# Reading an antibody interface on a DUF1330 protein

The antibody studied here covers a patch where a helical stretch lies beside β-strands on a DUF1330 domain-containing protein from Pseudomonadota. The helical part offers hydrophobic side chains and glutamates, while the strands and loops add lysines and an arginine.

Target sequence: MKGYLVLDLAIKNLEEFLEYAERIPAQIEKHKGKYIVKGVVPEKIEGNWLPERLVVLEFASEKNAKEFLEDTESKKLFKLRHSSTKSNLIYAVGCE

Starting antibody Fv: VH: EVQLVQSGAEVKKPGESLKISCKGSGYTSDDPMMGWVRQMPGKGLEWMGIINIDTSKTRYSPSFQGQVTISADKSITTAYLQWSSLKASDTAMYYCARPDSDGDPSAIALWGQGTLVTVSS VL: DIVMTQTPLSSPVTLGQPASISCRSSQSLDANLGLILLSWLQQRPGQPPRLLIYEASFRESGVPDRFSGSGAGTDFTLKISRVEAEDVGVYYCMQLRQHPKTFGGGTKVEIK

Predicted complex (target, then binder):
Amino acid sequence: MKGYLVLDLAIKNLEEFLEYAERIPAQIEKHKGKYIVKGVVPEKIEGNWLPERLVVLEFASEKNAKEFLEDTESKKLFKLRHSSTKSNLIYAVGCE
Amino acid sequence: EVQLVQSGAEVKKPGESLKISCKGSGYTSDDPMMGWVRQMPGKGLEWMGIINIDTSKTRYSPSFQGQVTISADKSITTAYLQWSSLKASDTAMYYCARPDSDGDPSAIALWGQGTLVTVSS
Amino acid sequence: DIVMTQTPLSSPVTLGQPASISCRSSQSLDANLGLILLSWLQQRPGQPPRLLIYEASFRESGVPDRFSGSGAGTDFTLKISRVEAEDVGVYYCMQLRQHPKTFGGGTKVEIK
Repeated sequence: MKGYLVLDLAIKNLEEFLEYAERIPAQIEKHKGKYIVKGVVPEKIEGNWLPERLVVLEFASEKNAKEFLEDTESKKLFKLRHSSTKSNLIYAVGCE
Repeated sequence: EVQLVQSGAEVKKPGESLKISCKGSGYTSDDPMMGWVRQMPGKGLEWMGIINIDTSKTRYSPSFQGQVTISADKSITTAYLQWSSLKASDTAMYYCARPDSDGDPSAIALWGQGTLVTVSS
Repeated sequence: DIVMTQTPLSSPVTLGQPASISCRSSQSLDANLGLILLSWLQQRPGQPPRLLIYEASFRESGVPDRFSGSGAGTDFTLKISRVEAEDVGVYYCMQLRQHPKTFGGGTKVEIK
């Protein structure tokens, strides 16, 4: 079963965020993840939810996604994202 | 409405000190960054530096490092630009500018009205 | 420092006709997550700068749709589809990709 991380973010500190954005792809790739939606500004179709930027990551398995989230180097980068953005992160299992 | 209000025009002589201010109103403190921009008479725009109002951490453009002091007072949401000894070449319009707190931080959407500093003997 | 080069220096335009302003950076302004850290500013005579376009192509709130931005990497364009009298002023590109932030030299748009 593939696993998905969905990240809703608003950038608050550009320079700190740029450091995060430069370094995080290597951690995603290390854990067999890839961008499916890479920071686009979404179009509102209905409802009140409208992220400023949307990221969707696909991982080959739930184990890979969990290992990405628990990796020590990933956690250092998550602190940088937390300090530079207002963001929400959720996990969902894929259909396959 | 979010606004940046700068202190009034200044007429000074070379060697005098000066501190001008930029006060924010009508916004949250989510985005604490404030930049300063110089425009010499008849010239373009020059980025001077930026301050995080919450932490007072500054970052200067190289040509302004050591030439001015950028500081802040978080309690009144105000940034300052200060000279210890003005030169005639400091004659310029000075703008403060920052991202809208609800907008994209790469969008420097908020600009003060400017402070004209005239330095002449 | 990233050098920003604007052309033309002056753009006299007949009222109602289009204007096109070019900006070239010495380094790519692309960043990860689709960010393109280039903004366009307008400065009307006697007024502070006003943001028109951010991230190369997004119009700031309240900016008329006759203004459009395009480009990526090192080459960027601001277009005004039909110049109006209120569009007279100096236009600047600005990069926010790296410290120090830098501006283009400006393009004066005027009615001839």

Binder residues carry H: for the heavy chain or L: for the light chain, and target residues have no prefix. Numbering is sequential along each chain. All structures and binding outcomes here come from computation, not experiment. Each variant is built from and compared with the reference, the best design so far.

## Variant 1

What happens with H:Gly103 to Asp and L:Arg97 to Gly? The pair comes out behind in the prediction. L:Arg97, in CDR-L3, forms a salt bridge with Glu22, whereas glycine only grazes Leu18. In CDR-H3, aspartate loses the faint contact H:Gly103 has with Ile11. The missing bridge is a plausible cost, though neither mutation is tested alone.

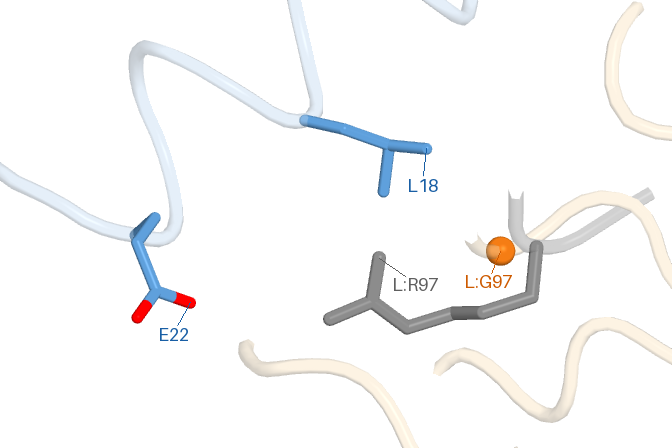
L:Arg97 to Gly near Leu18 and Glu22, with the old side chain in gray, the new residue in orange and target residues in blue. Each close-up shows one of several predicted models, with close polar atoms joined by dashes; some don't hold up in repeat predictions, and the text doesn't count them.

## Variant 2

How do L:Leu33 to Ser and L:Glu55 to Thr fare? They are disfavored by the calculation. L:Leu33, in CDR-L1, spans helix and strand, touching Phe17, Ala21, Tyr35 and Lys38; the small, polar serine keeps only Phe17. In CDR-L2, neutral threonine gives up the glutamate's salt bridge to Arg53. Either loss could contribute.

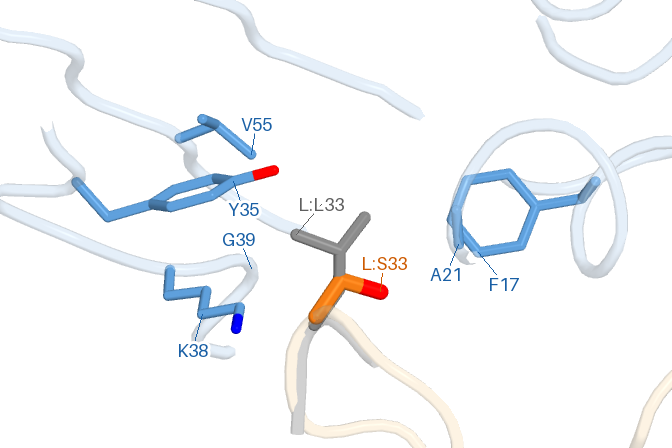
L:Leu33 to Ser among Phe17, Ala21, Tyr35 and Lys38.

## Variant 3

What follows from H:Asp31 to Pro and H:Arg59 to Ala? Predicted binding is about unchanged. Proline in CDR-H1 rests against Lys12, which aspartate hardly reaches, while alanine in CDR-H2 drops a salt bridge to Glu15. The changes may offset each other, or both may matter little. The reference stays.

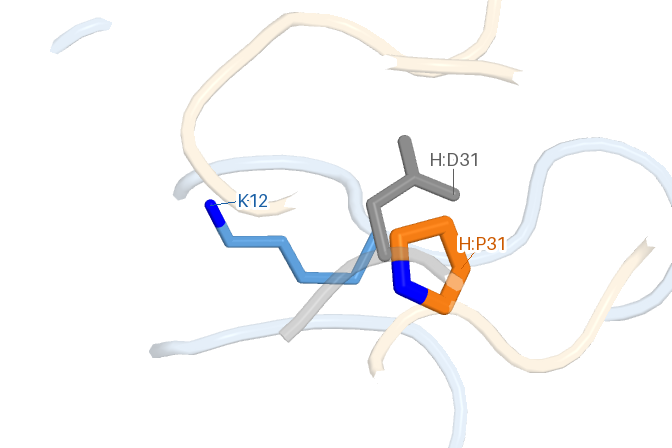
H:Asp31 to Pro beside Lys12.

## Variant 4

What does L:Asn32 to Thr do? It is predicted to impair binding. This CDR-L1 asparagine lies against Ala21 and hydrogen-bonds to its backbone. Threonine keeps the contact without the bond, perhaps because its hydroxyl has less reach. L:Leu33 also loses Tyr35, and L:Leu35 loses Ile11 and Phe17, suggesting that asparagine helps seat the loop.

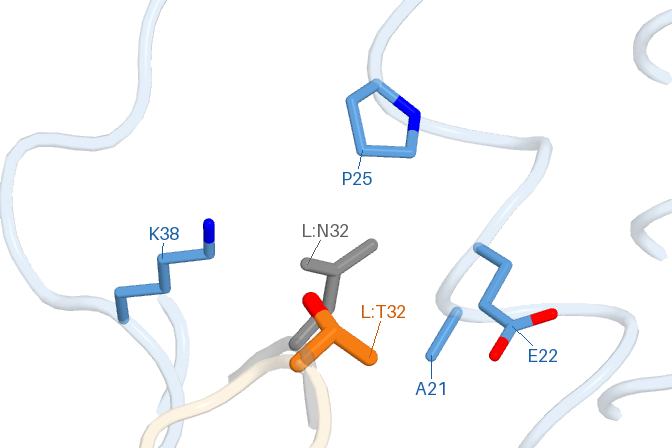
L:Asn32 to Thr near Ala21, Glu22, Pro25 and Lys38.

## Variant 5

Where do H:Asp31 to Ser and L:Lys101 to Tyr leave the design? It comes out ahead in the prediction, and both mutations enter the reference. Serine loses a faint contact with Lys12, and the CDR-L3 tyrosine trades a salt bridge with Glu15 for a light touch on Leu14. These contacts do not explain the gain.

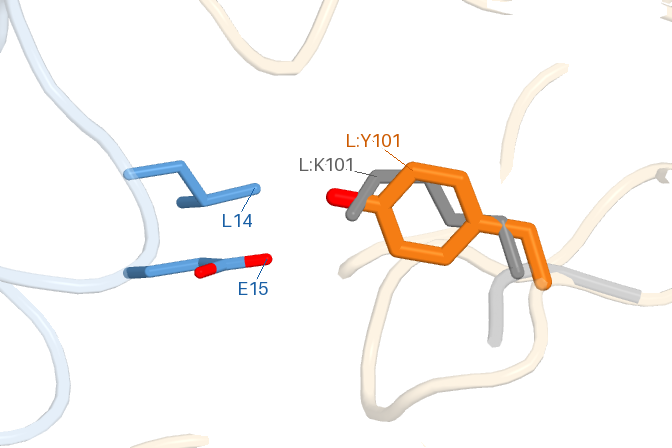
L:Lys101 to Tyr beside Leu14 and Glu15.

## Variant 6

How does L:His99 to Leu compare? The calculation puts it about level with the reference, and it is not kept. Leucine preserves this CDR-L3 position's contact with Glu15 but cannot hydrogen-bond to it. Meanwhile H:Asp104 gains a salt bridge to Arg53, and Lys12 meets H:Asp30 in place of H:Pro105. The histidine's bond may be dispensable, or these shifts may compensate.

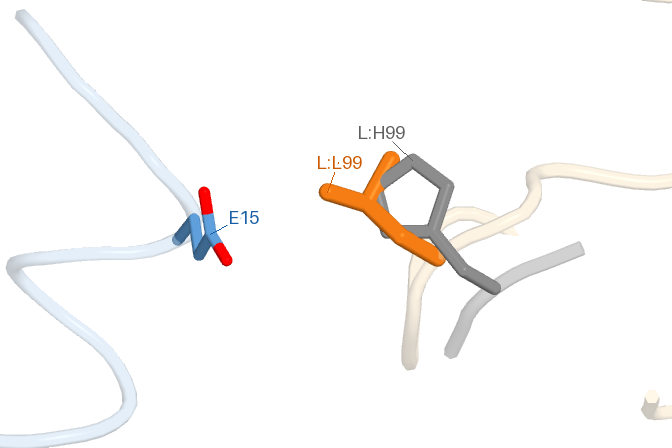
L:His99 to Leu beside Glu15.

## Variant 7

What is the effect of L:Asn32 to Asp? The calculation disfavors it. Aspartate still lies against Ala21, but the backbone hydrogen bond disappears, as does one between the L:Leu33 backbone and Arg53. Aspartate has nearly the shape of asparagine, with a negative charge and no amide donor, so shape alone seems insufficient here.

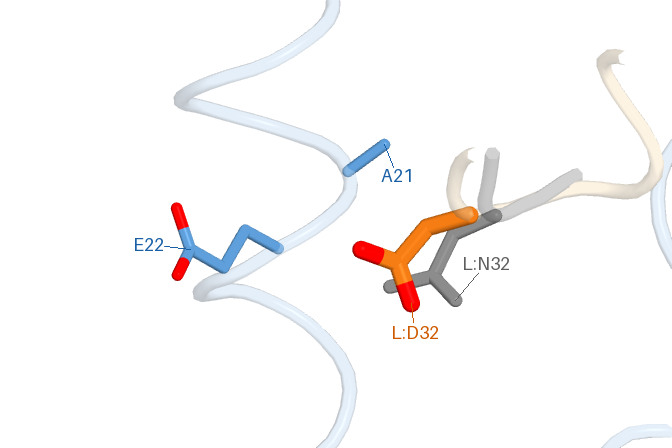
L:Asn32 to Asp near Ala21 and Glu22.

## Variant 8

What comes of L:Leu33 to Thr with L:Tyr101 to Ala? Together they are predicted to impair binding. The shorter threonine holds Phe17 and Ala21 but loses Tyr35, Lys38, Gly39 and the backbone bond to Arg53. Alanine gives up a slight touch on Leu14. L:Asn32 shifts from Ala21 toward Pro25 and Lys38, and H:Asp104 gains a bridge to Arg53. Poorer packing against the strands may outweigh those additions.

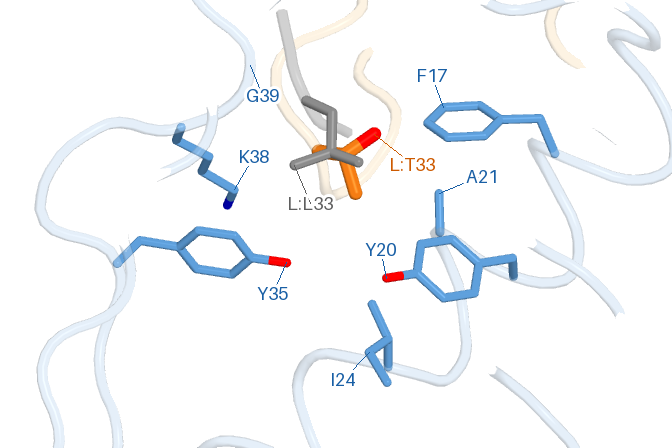
L:Leu33 to Thr among Phe17, Ala21, Tyr35, Lys38 and Gly39.

## Variant 9

How does the design respond to H:Ser106 to Thr and L:Phe58 to Arg? This pair is favored by the calculation and joins the reference. Threonine in CDR-H3 grazes Arg53 as well as Leu14. In CDR-L2, arginine abandons the phenylalanine's contact with Val41 and sits near Arg53, where like charges should repel.

H:Asp104 gains a salt bridge to Arg53 but also approaches the like-charged Glu52, and L:Leu33 and L:Leu35 lose their Arg53 contacts. This mixed picture offers no clear reason for the gain.

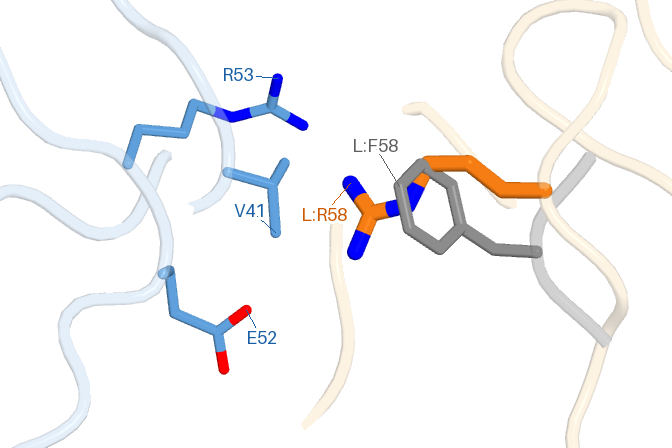
L:Phe58 to Arg near Val41, Glu52 and Arg53.

## Variant 10

What about L:Glu55 to Trp and L:Leu96 to Phe? The variant comes out far behind in the prediction. Tryptophan leans on Arg53 but cannot replace the salt bridge, and L:Arg58 is no longer near that residue. In CDR-L3, phenylalanine only brushes Leu14, as leucine does. Lost charge pairing and added bulk are both possible causes.

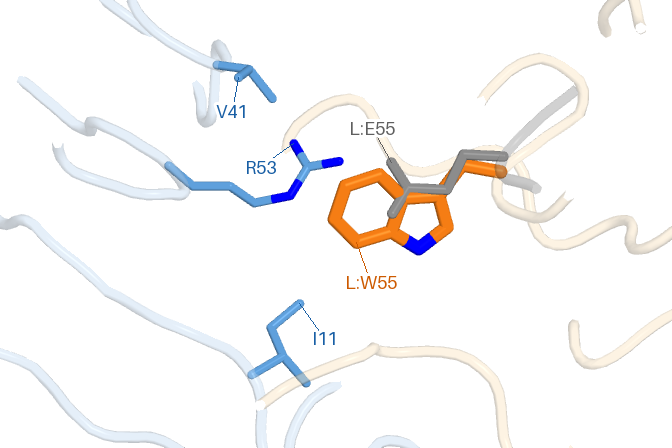
L:Glu55 to Trp near Ile11, Val41 and Arg53.

## Variant 11

How do H:Gly103 to Thr and L:His99 to Phe turn out? They are disfavored by the calculation. Threonine loses the light contact with Ile11, phenylalanine loses the hydrogen bond and most contact with Glu15, and H:Pro105 comes off Leu14. Since leucine at L:99 is tolerated without that bond, the ring's fit or a disturbed CDR-H3 seems a likelier explanation.

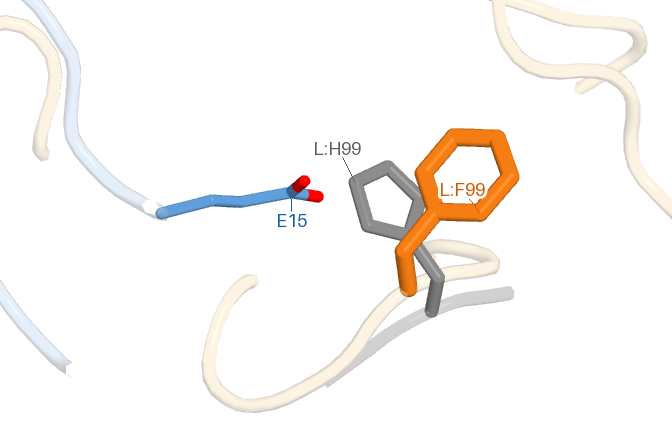
L:His99 to Phe beside Glu15.

## Variant 12

What results from L:Arg58 to Tyr and L:Leu96 to Asn? They are predicted to impair binding greatly. Tyrosine removes the like charge near Arg53 but finds no lasting contact. Asparagine still skims Leu14, while H:Pro105 loses its hold there. A polar group may unsettle this hydrophobic corner, although the two mutations cannot be separated.

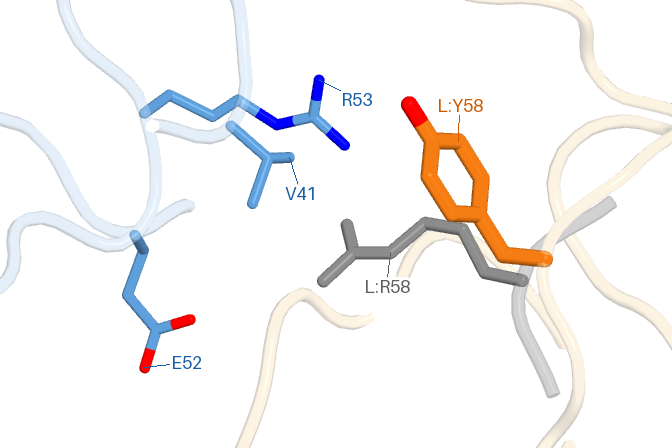
L:Arg58 to Tyr near Val41, Glu52 and Arg53.

## Variant 13

Where do L:Asn32 to Tyr and L:His99 to Lys rank? The calculation strongly disfavors them. Tyrosine lies across Ala21 and Glu22 without the backbone hydrogen bond, and lysine exchanges the histidine's contacts with Glu15 for a salt bridge. The result fits the other replacements of L:Asn32, though lysine may share the cost.

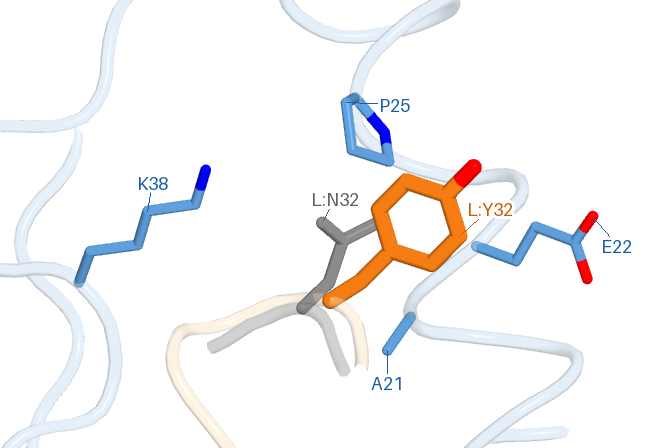
L:Asn32 to Tyr near Ala21, Glu22, Pro25 and Lys38.

## Variant 14

What do H:Asp30 to Ala and L:Glu55 to Asp bring? In the prediction, they come out behind. Alanine in CDR-H1 retains little of the contact with Lys12. Aspartate keeps the bridge to Arg53, while H:Thr106 settles against Leu14 and L:Leu35 against Arg53. The cost could lie at Lys12 or in the shorter acid's geometry; the contacts leave this open.

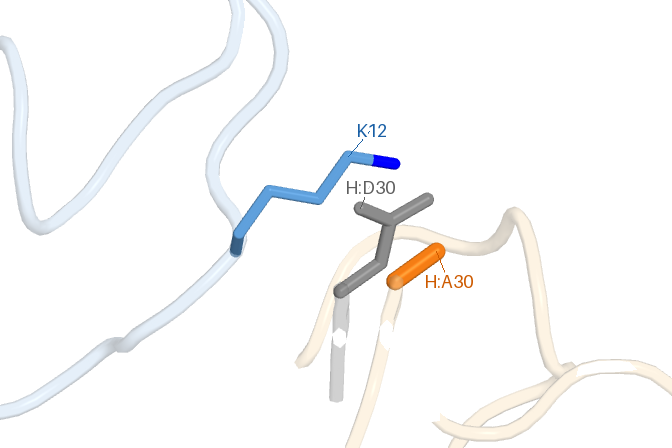
H:Asp30 to Ala beside Lys12.

## Variant 15

How does L:Gly34 to Ser fare? It is predicted to improve binding and is carried forward. Glycine in CDR-L1 scarcely meets Lys38, whereas serine hydrogen-bonds to its backbone. With no other mutation involved, the likely reason is a small hydroxyl reaching the strand without displacing its neighbors.

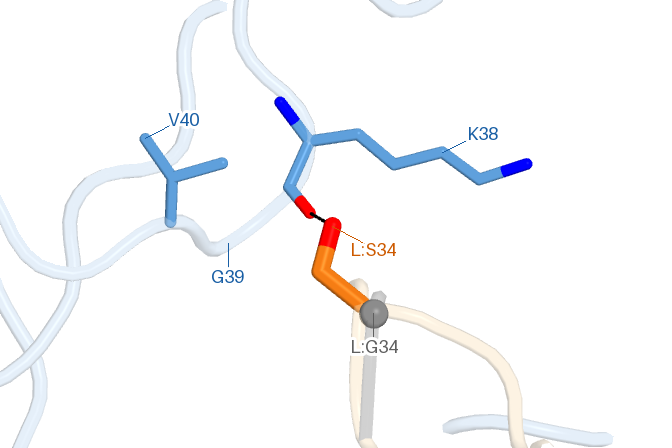
L:Gly34 to Ser beside Lys38, Gly39 and Val40.

## Variant 16

What happens with H:Thr106 to Arg? It is disfavored by the calculation. Threonine lightly touches Leu14 and Arg53, while arginine finds no stable partner. Elsewhere H:Arg59 replaces L:Tyr101 at Glu15, and L:Leu33 and L:Leu35 regain Arg53 contacts. A long, positive side chain may be poorly suited to a spot between a leucine and another arginine.

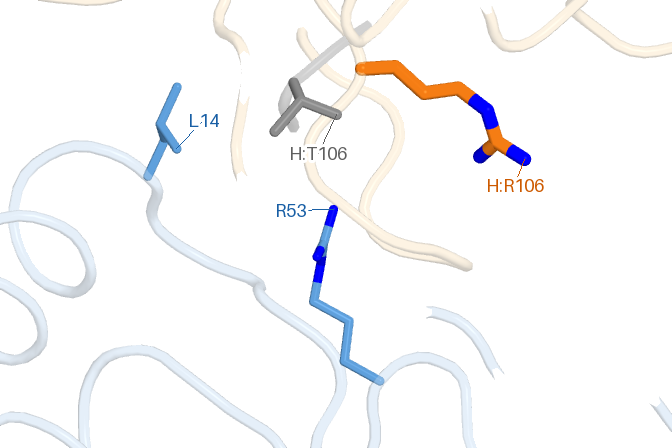
H:Thr106 to Arg near Leu14 and Arg53.

## Variant 17

What does L:Leu33 to Asp do? This mutation comes out behind in the prediction. Like serine, aspartate keeps Phe17 and loses Ala21, Tyr35 and Lys38. It forms no salt bridge with Lys38, suggesting that this site rewards nonpolar bulk despite the nearby charge.

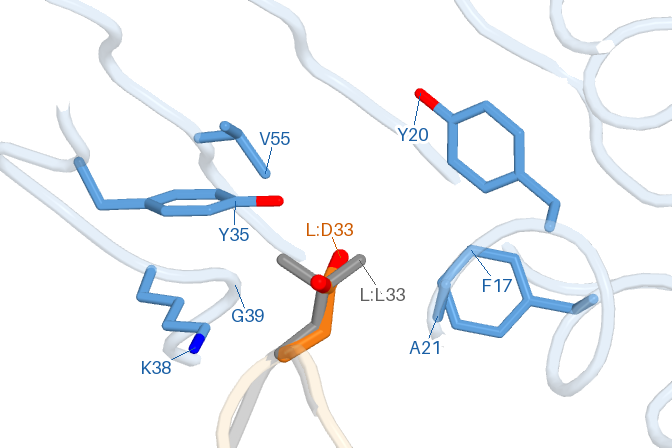
L:Leu33 to Asp among Phe17, Ala21, Tyr35 and Lys38.

## Variant 18

How does L:Ala31 to Lys compare? It is predicted to impair binding. The CDR-L1 alanine hardly reaches Leu18, while lysine lies along Leu18 and Glu22 and forms a salt bridge with the latter. L:Asn32 gains a hydrogen bond to Tyr35, L:Leu33 reaches Gly39, and H:Arg59 pairs with Glu15. However, L:Leu37 loses Leu14 and L:Tyr101 loses its bond to Glu15. Those losses may outweigh the gains, but the contacts alone do not settle it.

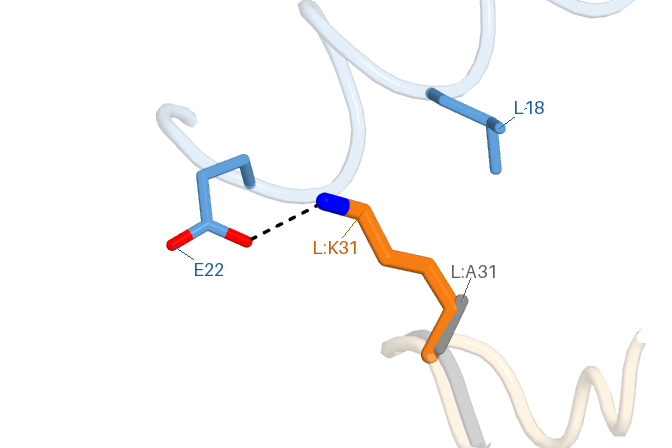
L:Ala31 to Lys beside Leu18 and Glu22.

## The resulting design

Variant 15 is the best overall and comes out far ahead of the start in the prediction. It carries H:Asp31 to Ser, H:Ser106 to Thr, L:Gly34 to Ser, L:Phe58 to Arg and L:Lys101 to Tyr.

Final sequence: VH: EVQLVQSGAEVKKPGESLKISCKGSGYTSDSPMMGWVRQMPGKGLEWMGIINIDTSKTRYSPSFQGQVTISADKSITTAYLQWSSLKASDTAMYYCARPDSDGDPTAIALWGQGTLVTVSS VL: DIVMTQTPLSSPVTLGQPASISCRSSQSLDANLSLILLSWLQQRPGQPPRLLIYEASRRESGVPDRFSGSGAGTDFTLKISRVEAEDVGVYYCMQLRQHPYTFGGGTKVEIK

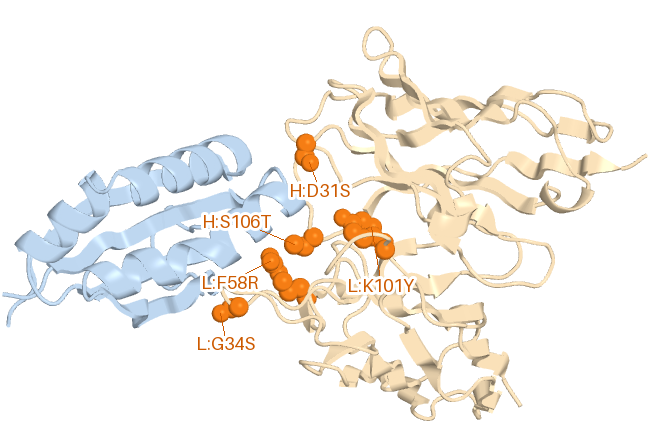
The final complex, with the target pale blue, the binder pale orange and side chains that differ from the start as orange spheres.

Its interface is modelled with confidence. Here H:Ser31 hydrogen-bonds to the Lys12 backbone and L:Tyr101 to Glu15. Neither bond appears when those mutations first enter, so they are uncertain explanations for that gain.

## What this target wants from a binder

The predictions favor a CDR-L1 that combines hydrophobic packing with hydrogen bonds to the target backbone. Single mutations give the clearest support to asparagine at L:32 for Ala21, leucine at L:33 between helix and strand, and serine at L:34 for Lys38. L:Leu35, L:Leu37 and H:Pro105 cover Ile11, Leu14, Phe17 and Leu18 in the model, although they are never mutated.

Around this core, paired mutations more tentatively favor glutamate at L:55 opposite Arg53, leucine at L:96, glycine at H:103 and aspartate at H:30. H:Ser31 with L:Tyr101, and H:Thr106 with L:Arg58, are supported as pairs.

The calculations disfavor small polar or acidic residues at L:33, replacements at L:32 that lose the backbone bond, arginine at H:106 and lysine at L:31. Salt bridges to Glu15 or Glu22 are no dependable route to better predicted binding, so each is best weighed against the packing and hydrogen bonds it displaces.